Researcher: What is the starting design, and how does it sit on its target?

The target is a DUF2147 domain-containing protein from Nitrosomonadales: MGAQADITGLWQEYDDDTGKVDALIRISRKADNTYEGAIEKVVEQPGIPSETECSHCTGELHNHPMLGLRILWGMKRHDKLHYEDGEILDPDDGKIYHCSIRLSEDGKTLQVTGFINFSWIGQSEIWRRSE

The starting minibinder: DEALRRIEREFGPNRQARRLLRQLRRVRAEYEANGGDPELAEHIEDLEEIIRSLGERLRRRRAAQ

Predicted starting complex, target first:
Amino acid sequence: MGAQADITGLWQEYDDDTGKVDALIRISRKADNTYEGAIEKVVEQPGIPSETECSHCTGELHNHPMLGLRILWGMKRHDKLHYEDGEILDPDDGKIYHCSIRLSEDGKTLQVTGFINFSWIGQSEIWRRSE
Amino acid sequence: DEALRRIEREFGPNRQARRLLRQLRRVRAEYEANGGDPELAEHIEDLEEIIRSLGERLRRRRAAQ
Repeated sequence: MGAQADITGLWQEYDDDTGKVDALIRISRKADNTYEGAIEKVVEQPGIPSETECSHCTGELHNHPMLGLRILWGMKRHDKLHYEDGEILDPDDGKIYHCSIRLSEDGKTLQVTGFINFSWIGQSEIWRRSE
Repeated sequence: DEALRRIEREFGPNRQARRLLRQLRRVRAEYEANGGDPELAEHIEDLEEIIRSLGERLRRRRAAQ
């Protein structure tokens, strides 16, 4: 049964324009019961190479390889389906957004929402479980 | 904004450029709808600079090939 699933595992992130997988994200649960995620694989698009480093990231993350880049952290499970209070790094702009995640009832999809402030809904993406 | 439209025409197939331009359009629309939220204004300025920087990098890569 997927009713007790959490967001740990391997997830497919999609290019919004093409509908193709462009990255695999590994989400894990930390000892403090928060969840974090990192890029485990970058899937290149035909004809246009992907950026291999986070050029717009700041500080220690400036030019960090995309592989292994932590992009999600501090997520707290609010209830069975809702995770809140986290942050997500968008490697395309190097900026960090507030993040909420909703796990589907079958445990197979995430609605990942990054937003600038808590009064505004930012951009939502659907990630699909690979594992 | 003509510089950003040129980047869209030149680098439209580029995944990062498409996504950043889409983000910029969405944040601009929210900024107008919300009467000028300063956090949104700052985000718009940052996105514009990031997109211009990406355009310069992509042009340099193309020129070096």

Modeller: All structures and outcomes here are computed, so experiments might show something different. The binder's second helix presents arginines to an acidic surface that includes target Asp15, Asp17, Asp90 and Asp92. Its third helix lies against target His56, Lys95, Tyr97 and Ile116. This design is our first baseline.

Researcher: What does the binder substitution Arg19Tyr do?

Modeller: Arg19, in the second helix, forms salt bridges with target Asp90, Asp92 and Glu125. The mutant ranks far lower and has no reliable pose. A neutral ring probably cannot replace a positive charge amid those carboxylates.

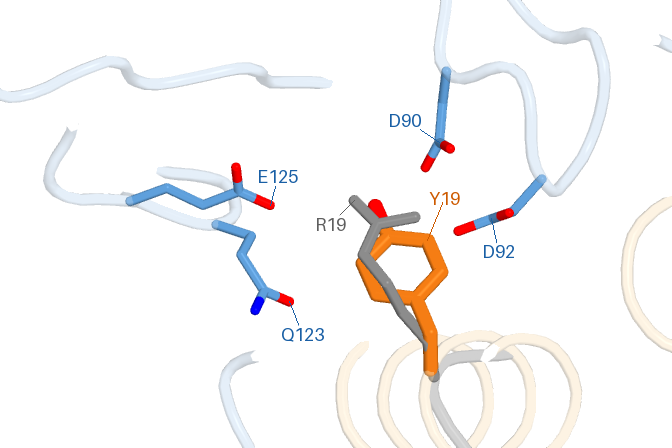
Arg19Tyr overlaid on the baseline pose, with the old side chain gray, the new one orange, and target Asp90, Asp92 and Glu125 blue. Throughout, dashed lines are the polar contacts of just the one model drawn; a bond that most other predictions lack is treated as absent in the text.

Researcher: And Arg18His, next door?

Modeller: Arg18 pairs with Asp15 and Asp17 in a target loop. Predicted affinity decreases sharply, and the binder's placement becomes uncertain. Histidine, shorter and mostly uncharged, likely cannot sustain those salt bridges.

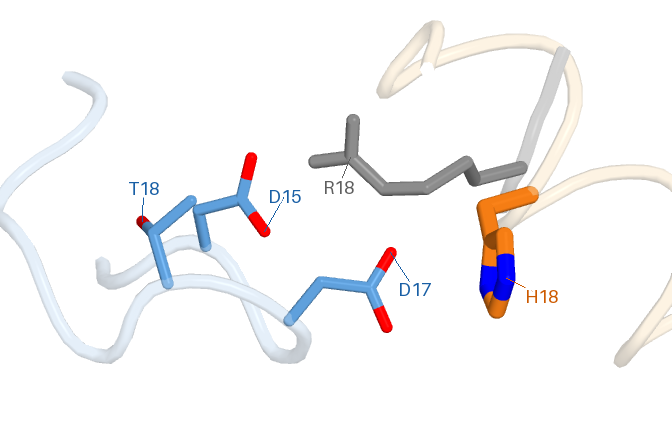
Arg18His beside target Asp15 and Asp17.

Researcher: What about Arg15Lys with Arg26Leu?

Modeller: Both are in the second helix. Arg15 touches target Asp15 and pairs with Asp92, while Arg26 rests on target Gln123. This mutant greatly underperforms in silico, with no dependable pose. Arginine's reach or charge may matter, but either substitution could be responsible.

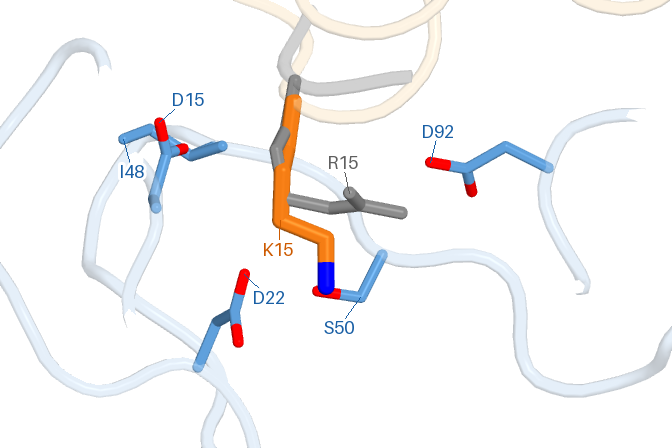
Arg15Lys near target Asp15, Asp22 and Asp92.

Researcher: How does Asp46Val fare?

Modeller: Asp46, in the third helix, makes a salt bridge with target Lys95. The mutant ranks lower. Its contacts are uncertain, but losing the charge pair is a plausible cause.

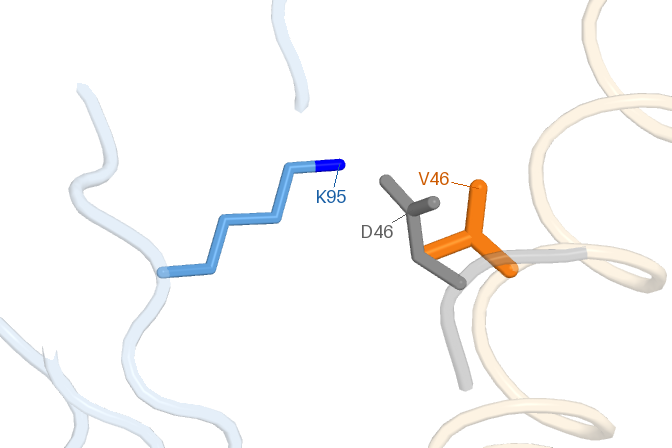
Asp46Val beside target Lys95.

Researcher: And Leu40Lys, in the same helix?

Modeller: Leu40 lies against target Ile116. There is a large predicted loss and no convincing pose. A charged amine probably suits that hydrophobic spot poorly.

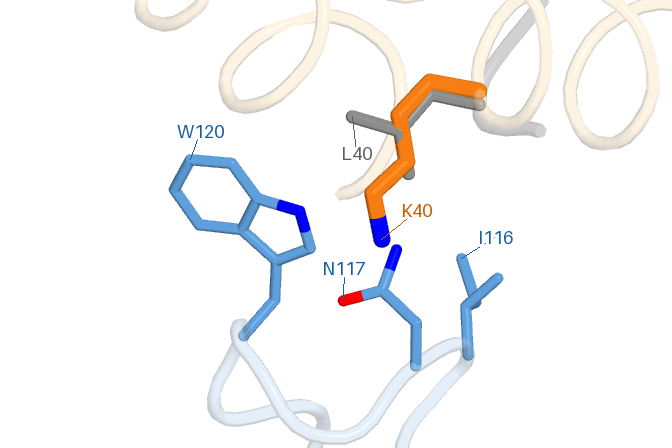
Leu40Lys overlaid on the baseline pose near target Ile116, Asn117 and Trp120.

Researcher: What happens with Ile50Asn plus Arg57Tyr?

Modeller: Farther along that helix, Ile50 touches target His56 and Asp93, and Arg57 hydrogen-bonds to the same histidine. The mutant ranks far lower and cannot be placed reliably. Packing around target His56 may suffer, though the two effects cannot be separated.

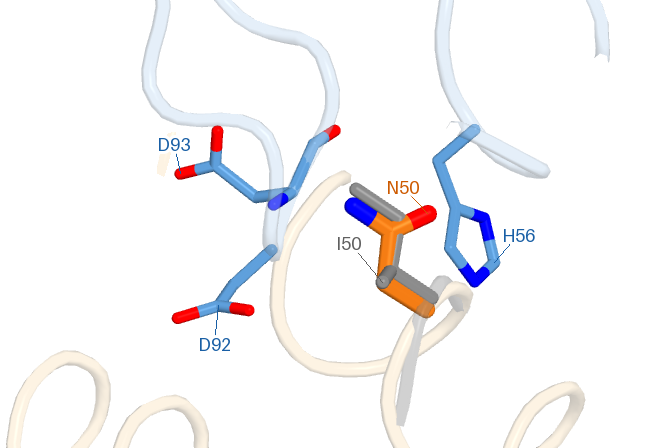
Ile50Asn overlaid on the baseline pose near target His56 and Asp93.

Researcher: And Leu20Asn with His43Ser?

Modeller: Leu20, in the second helix, covers target Asp92 and Asp93. His43, in the third, nestles against target Lys95, Tyr97 and Ile116, hydrogen-bonding to the tyrosine. Predicted affinity decreases steeply, leaving the pose unresolved. Either small polar replacement could remove useful packing.

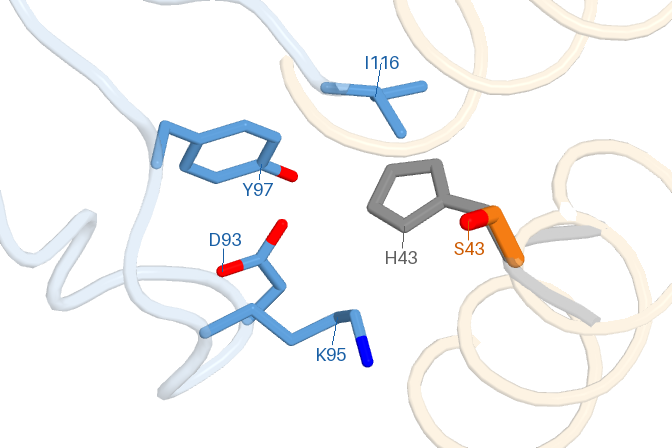
His43Ser overlaid on the baseline pose near target Lys95, Tyr97 and Ile116.

Researcher: What about Leu20His alone?

Modeller: This replaces the same leucine over target Asp92 and Asp93. It brings a large predicted loss, without a trustworthy pose. Together with the asparagine mutant, it suggests that leucine's nonpolar shape fits here despite the acidic neighbors. The starting design remains the baseline.

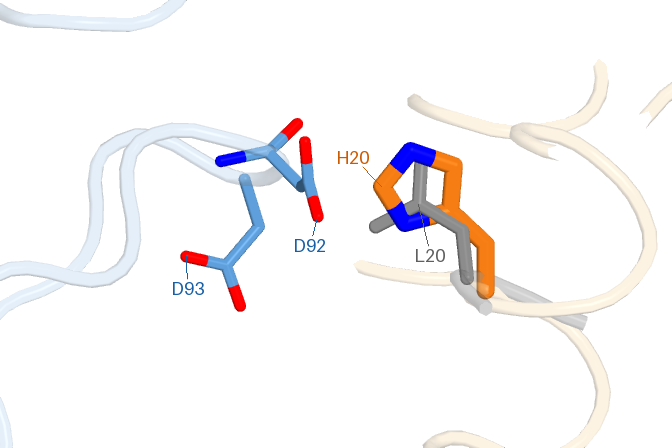
Leu20His overlaid on the baseline pose beside target Asp92 and Asp93.

Researcher: What does Gln16Ala do?

Modeller: Gln16, in the second helix, touches target Asp92 and hydrogen-bonds to its backbone. The mutant outperforms the start in silico and becomes the baseline. Alanine only grazes target Glu51 and Asp92, and binder Arg57 loses its hydrogen bond to target His56. However, binder Asn14 now hydrogen-bonds to target Glu51, and binder Arg15 gains salt bridges with target Glu13 and Asp22. The smaller side chain may let its neighbors settle more favorably.

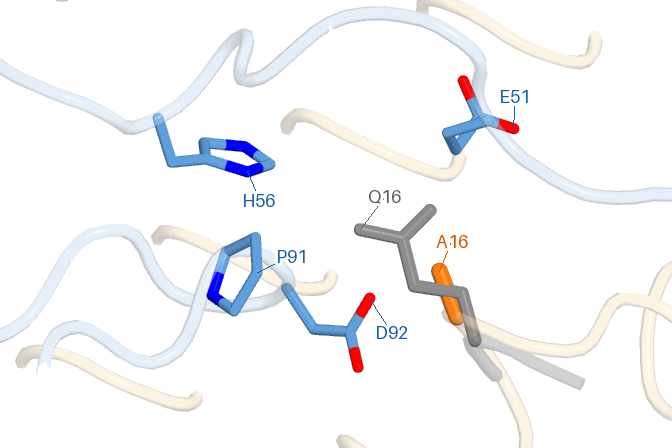
Gln16Ala near target Glu51 and Asp92.

Researcher: How about Pro13Met with His43Tyr?

Modeller: Pro13, in a binder loop, brushes target Ile48 and Pro49, while His43 sits against target Lys95, Tyr97 and Ile116. The mutant ranks higher, so both substitutions join the baseline. Methionine makes only glancing contact, and tyrosine keeps histidine's partners and hydrogen bond.

Binder Arg19 gains a hydrogen bond to target Gln123, and binder Gln23 and Arg26 bond to the backbone of target Gly122 and Ile121, respectively. Binder Arg15 loses target Glu13, and binder Leu40 and Asp46 lose some packing. The larger ring might adjust how the helices sit, but neither substitution can be credited alone.

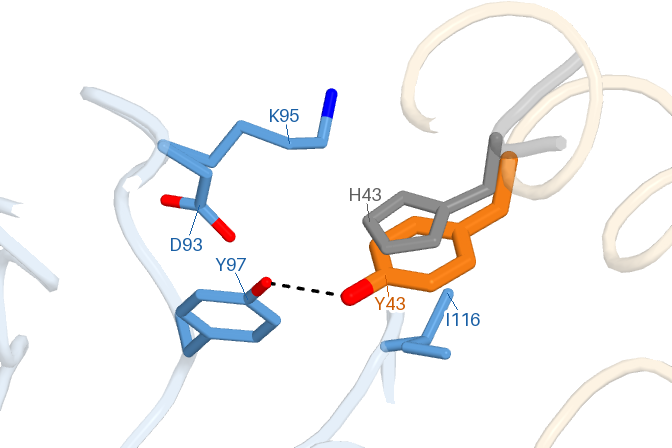
His43Tyr among target Lys95, Tyr97 and Ile116.

Researcher: And Arg18Lys?

Modeller: Arg18 still bridges target Asp15 and Asp17. Predicted affinity decreases. Lysine holds only Asp17, and binder Asn14, Arg19 and Gln23 lose hydrogen bonds, despite added packing elsewhere. Charge alone seems insufficient, as arginine's broad guanidinium group can span both carboxylates.

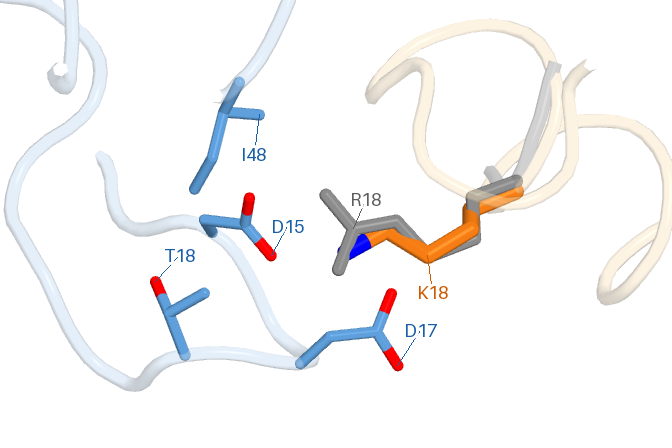
Arg18Lys beside target Asp15 and Asp17.

Researcher: What happens with Arg26His?

Modeller: In this baseline, Arg26 hydrogen-bonds to the backbone of target Ile121 and Gly122. The mutant ranks far lower. Histidine instead touches and bonds to target Gln123, which loses its bond to binder Arg19, while binder Asn34 and Asp37 lose packing against target Trp120. The shorter side chain probably cannot reach the same backbone groups.

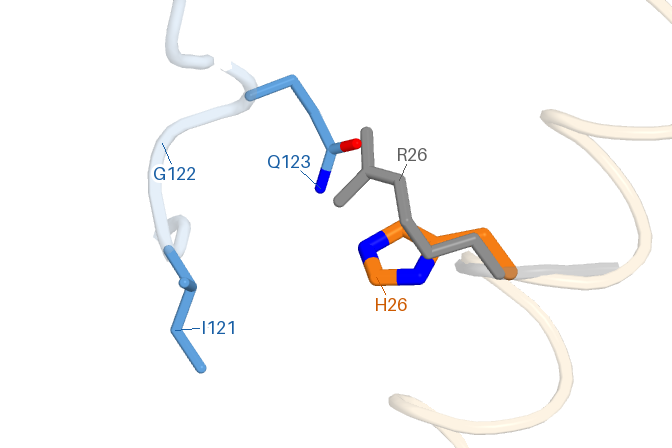
Arg26His near target Ile121, Gly122 and Gln123.

Researcher: And Asn14Tyr?

Modeller: Asn14 hydrogen-bonds to target Glu51 from the loop before the second helix. The mutant greatly underperforms in silico, and no clear pose emerges. A bulky ring may not fit where the compact amide does.

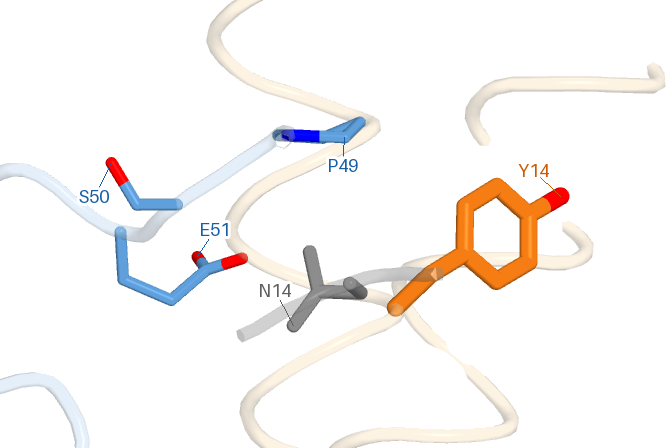
Asn14Tyr overlaid on the baseline pose near target Pro49, Ser50 and Glu51.

Researcher: What about Arg18Tyr with Glu39Leu?

Modeller: Arg18 pairs with target Asp15 and Asp17, and Glu39, in the third helix, touches target Asn117. The predicted loss is large and the placement uncertain. Losing the arginine's salt bridges would fit the other mutants at this position, although Glu39Leu may contribute.

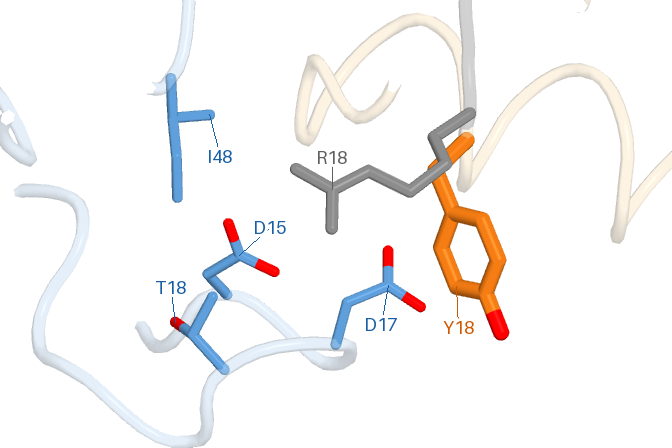
Arg18Tyr overlaid on the baseline pose beside target Asp15 and Asp17.

Researcher: How does Gln23Lys fare?

Modeller: Gln23, in the second helix, hydrogen-bonds to the backbone of target Gly122. Predicted affinity increases, making this mutant the baseline. Lysine forms salt bridges with target Asp90 and Asp93 and a hydrogen bond with target Tyr97. Binder Arg19 gives up target Asp90 and Gln123, and binder Arg26 loses its bond to target Ile121. Meanwhile, binder Arg15, Glu30 and Asp46 gain contacts with target Glu13, Ile121 and Lys95, respectively. The added positive charge likely complements the acidic patch more fully.

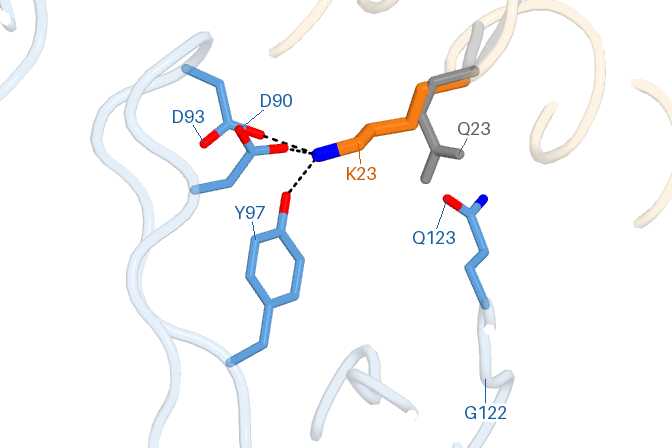
Gln23Lys among target Asp90, Asp93, Tyr97 and Gly122.

Researcher: And Arg52Tyr?

Modeller: Arg52, in the third helix, has no lasting contact with the target. The ranking is essentially unchanged, and the baseline stays. Tyrosine finds no steady partner either, which probably explains the indifference, although binder Asp46 loses packing and binder Ile50 a backbone hydrogen bond.

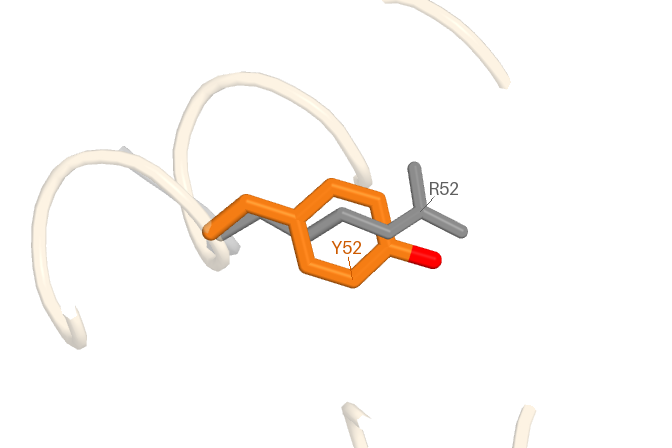
Arg52Tyr, with no target residue close enough to draw.

Researcher: Which design ranks highest overall?

Modeller: The one carrying Pro13Met, Gln16Ala, Gln23Lys and His43Tyr. It ranks far higher than the start, and its interface is predicted with confidence.

Its sequence: DEALRRIEREFGMNRAARRLLRKLRRVRAEYEANGGDPELAEYIEDLEEIIRSLGERLRRRRAAQ

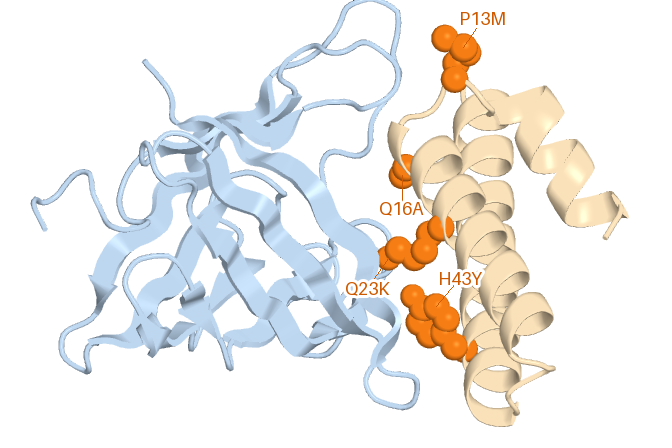
The final complex, with the target pale blue, the binder pale orange and the substituted side chains as orange spheres.

Researcher: So what does this target want from a binder?

Modeller: The predictions favor a positively charged second helix. Binder Arg18 spans target Asp15 and Asp17, binder Arg19 meets target Glu13, Asp92 and Glu125, and binder Lys23 pairs with target Asp90 and Asp93. Arginine is also favored at binder position 26 and, less certainly, 15.

Around those charges, the predictions favor a binder with a compact amide at 14, a small residue at 16, leucines at 20 and 40, and an acid at 46 facing target Lys95. A ring at 43 and isoleucine at 50 supply packing, though their evidence comes from paired substitutions. The changes to avoid, on these predictions, are shortening or neutralizing the interface arginines, making those leucines polar, removing the acid at 46 and putting a bulky ring at 14.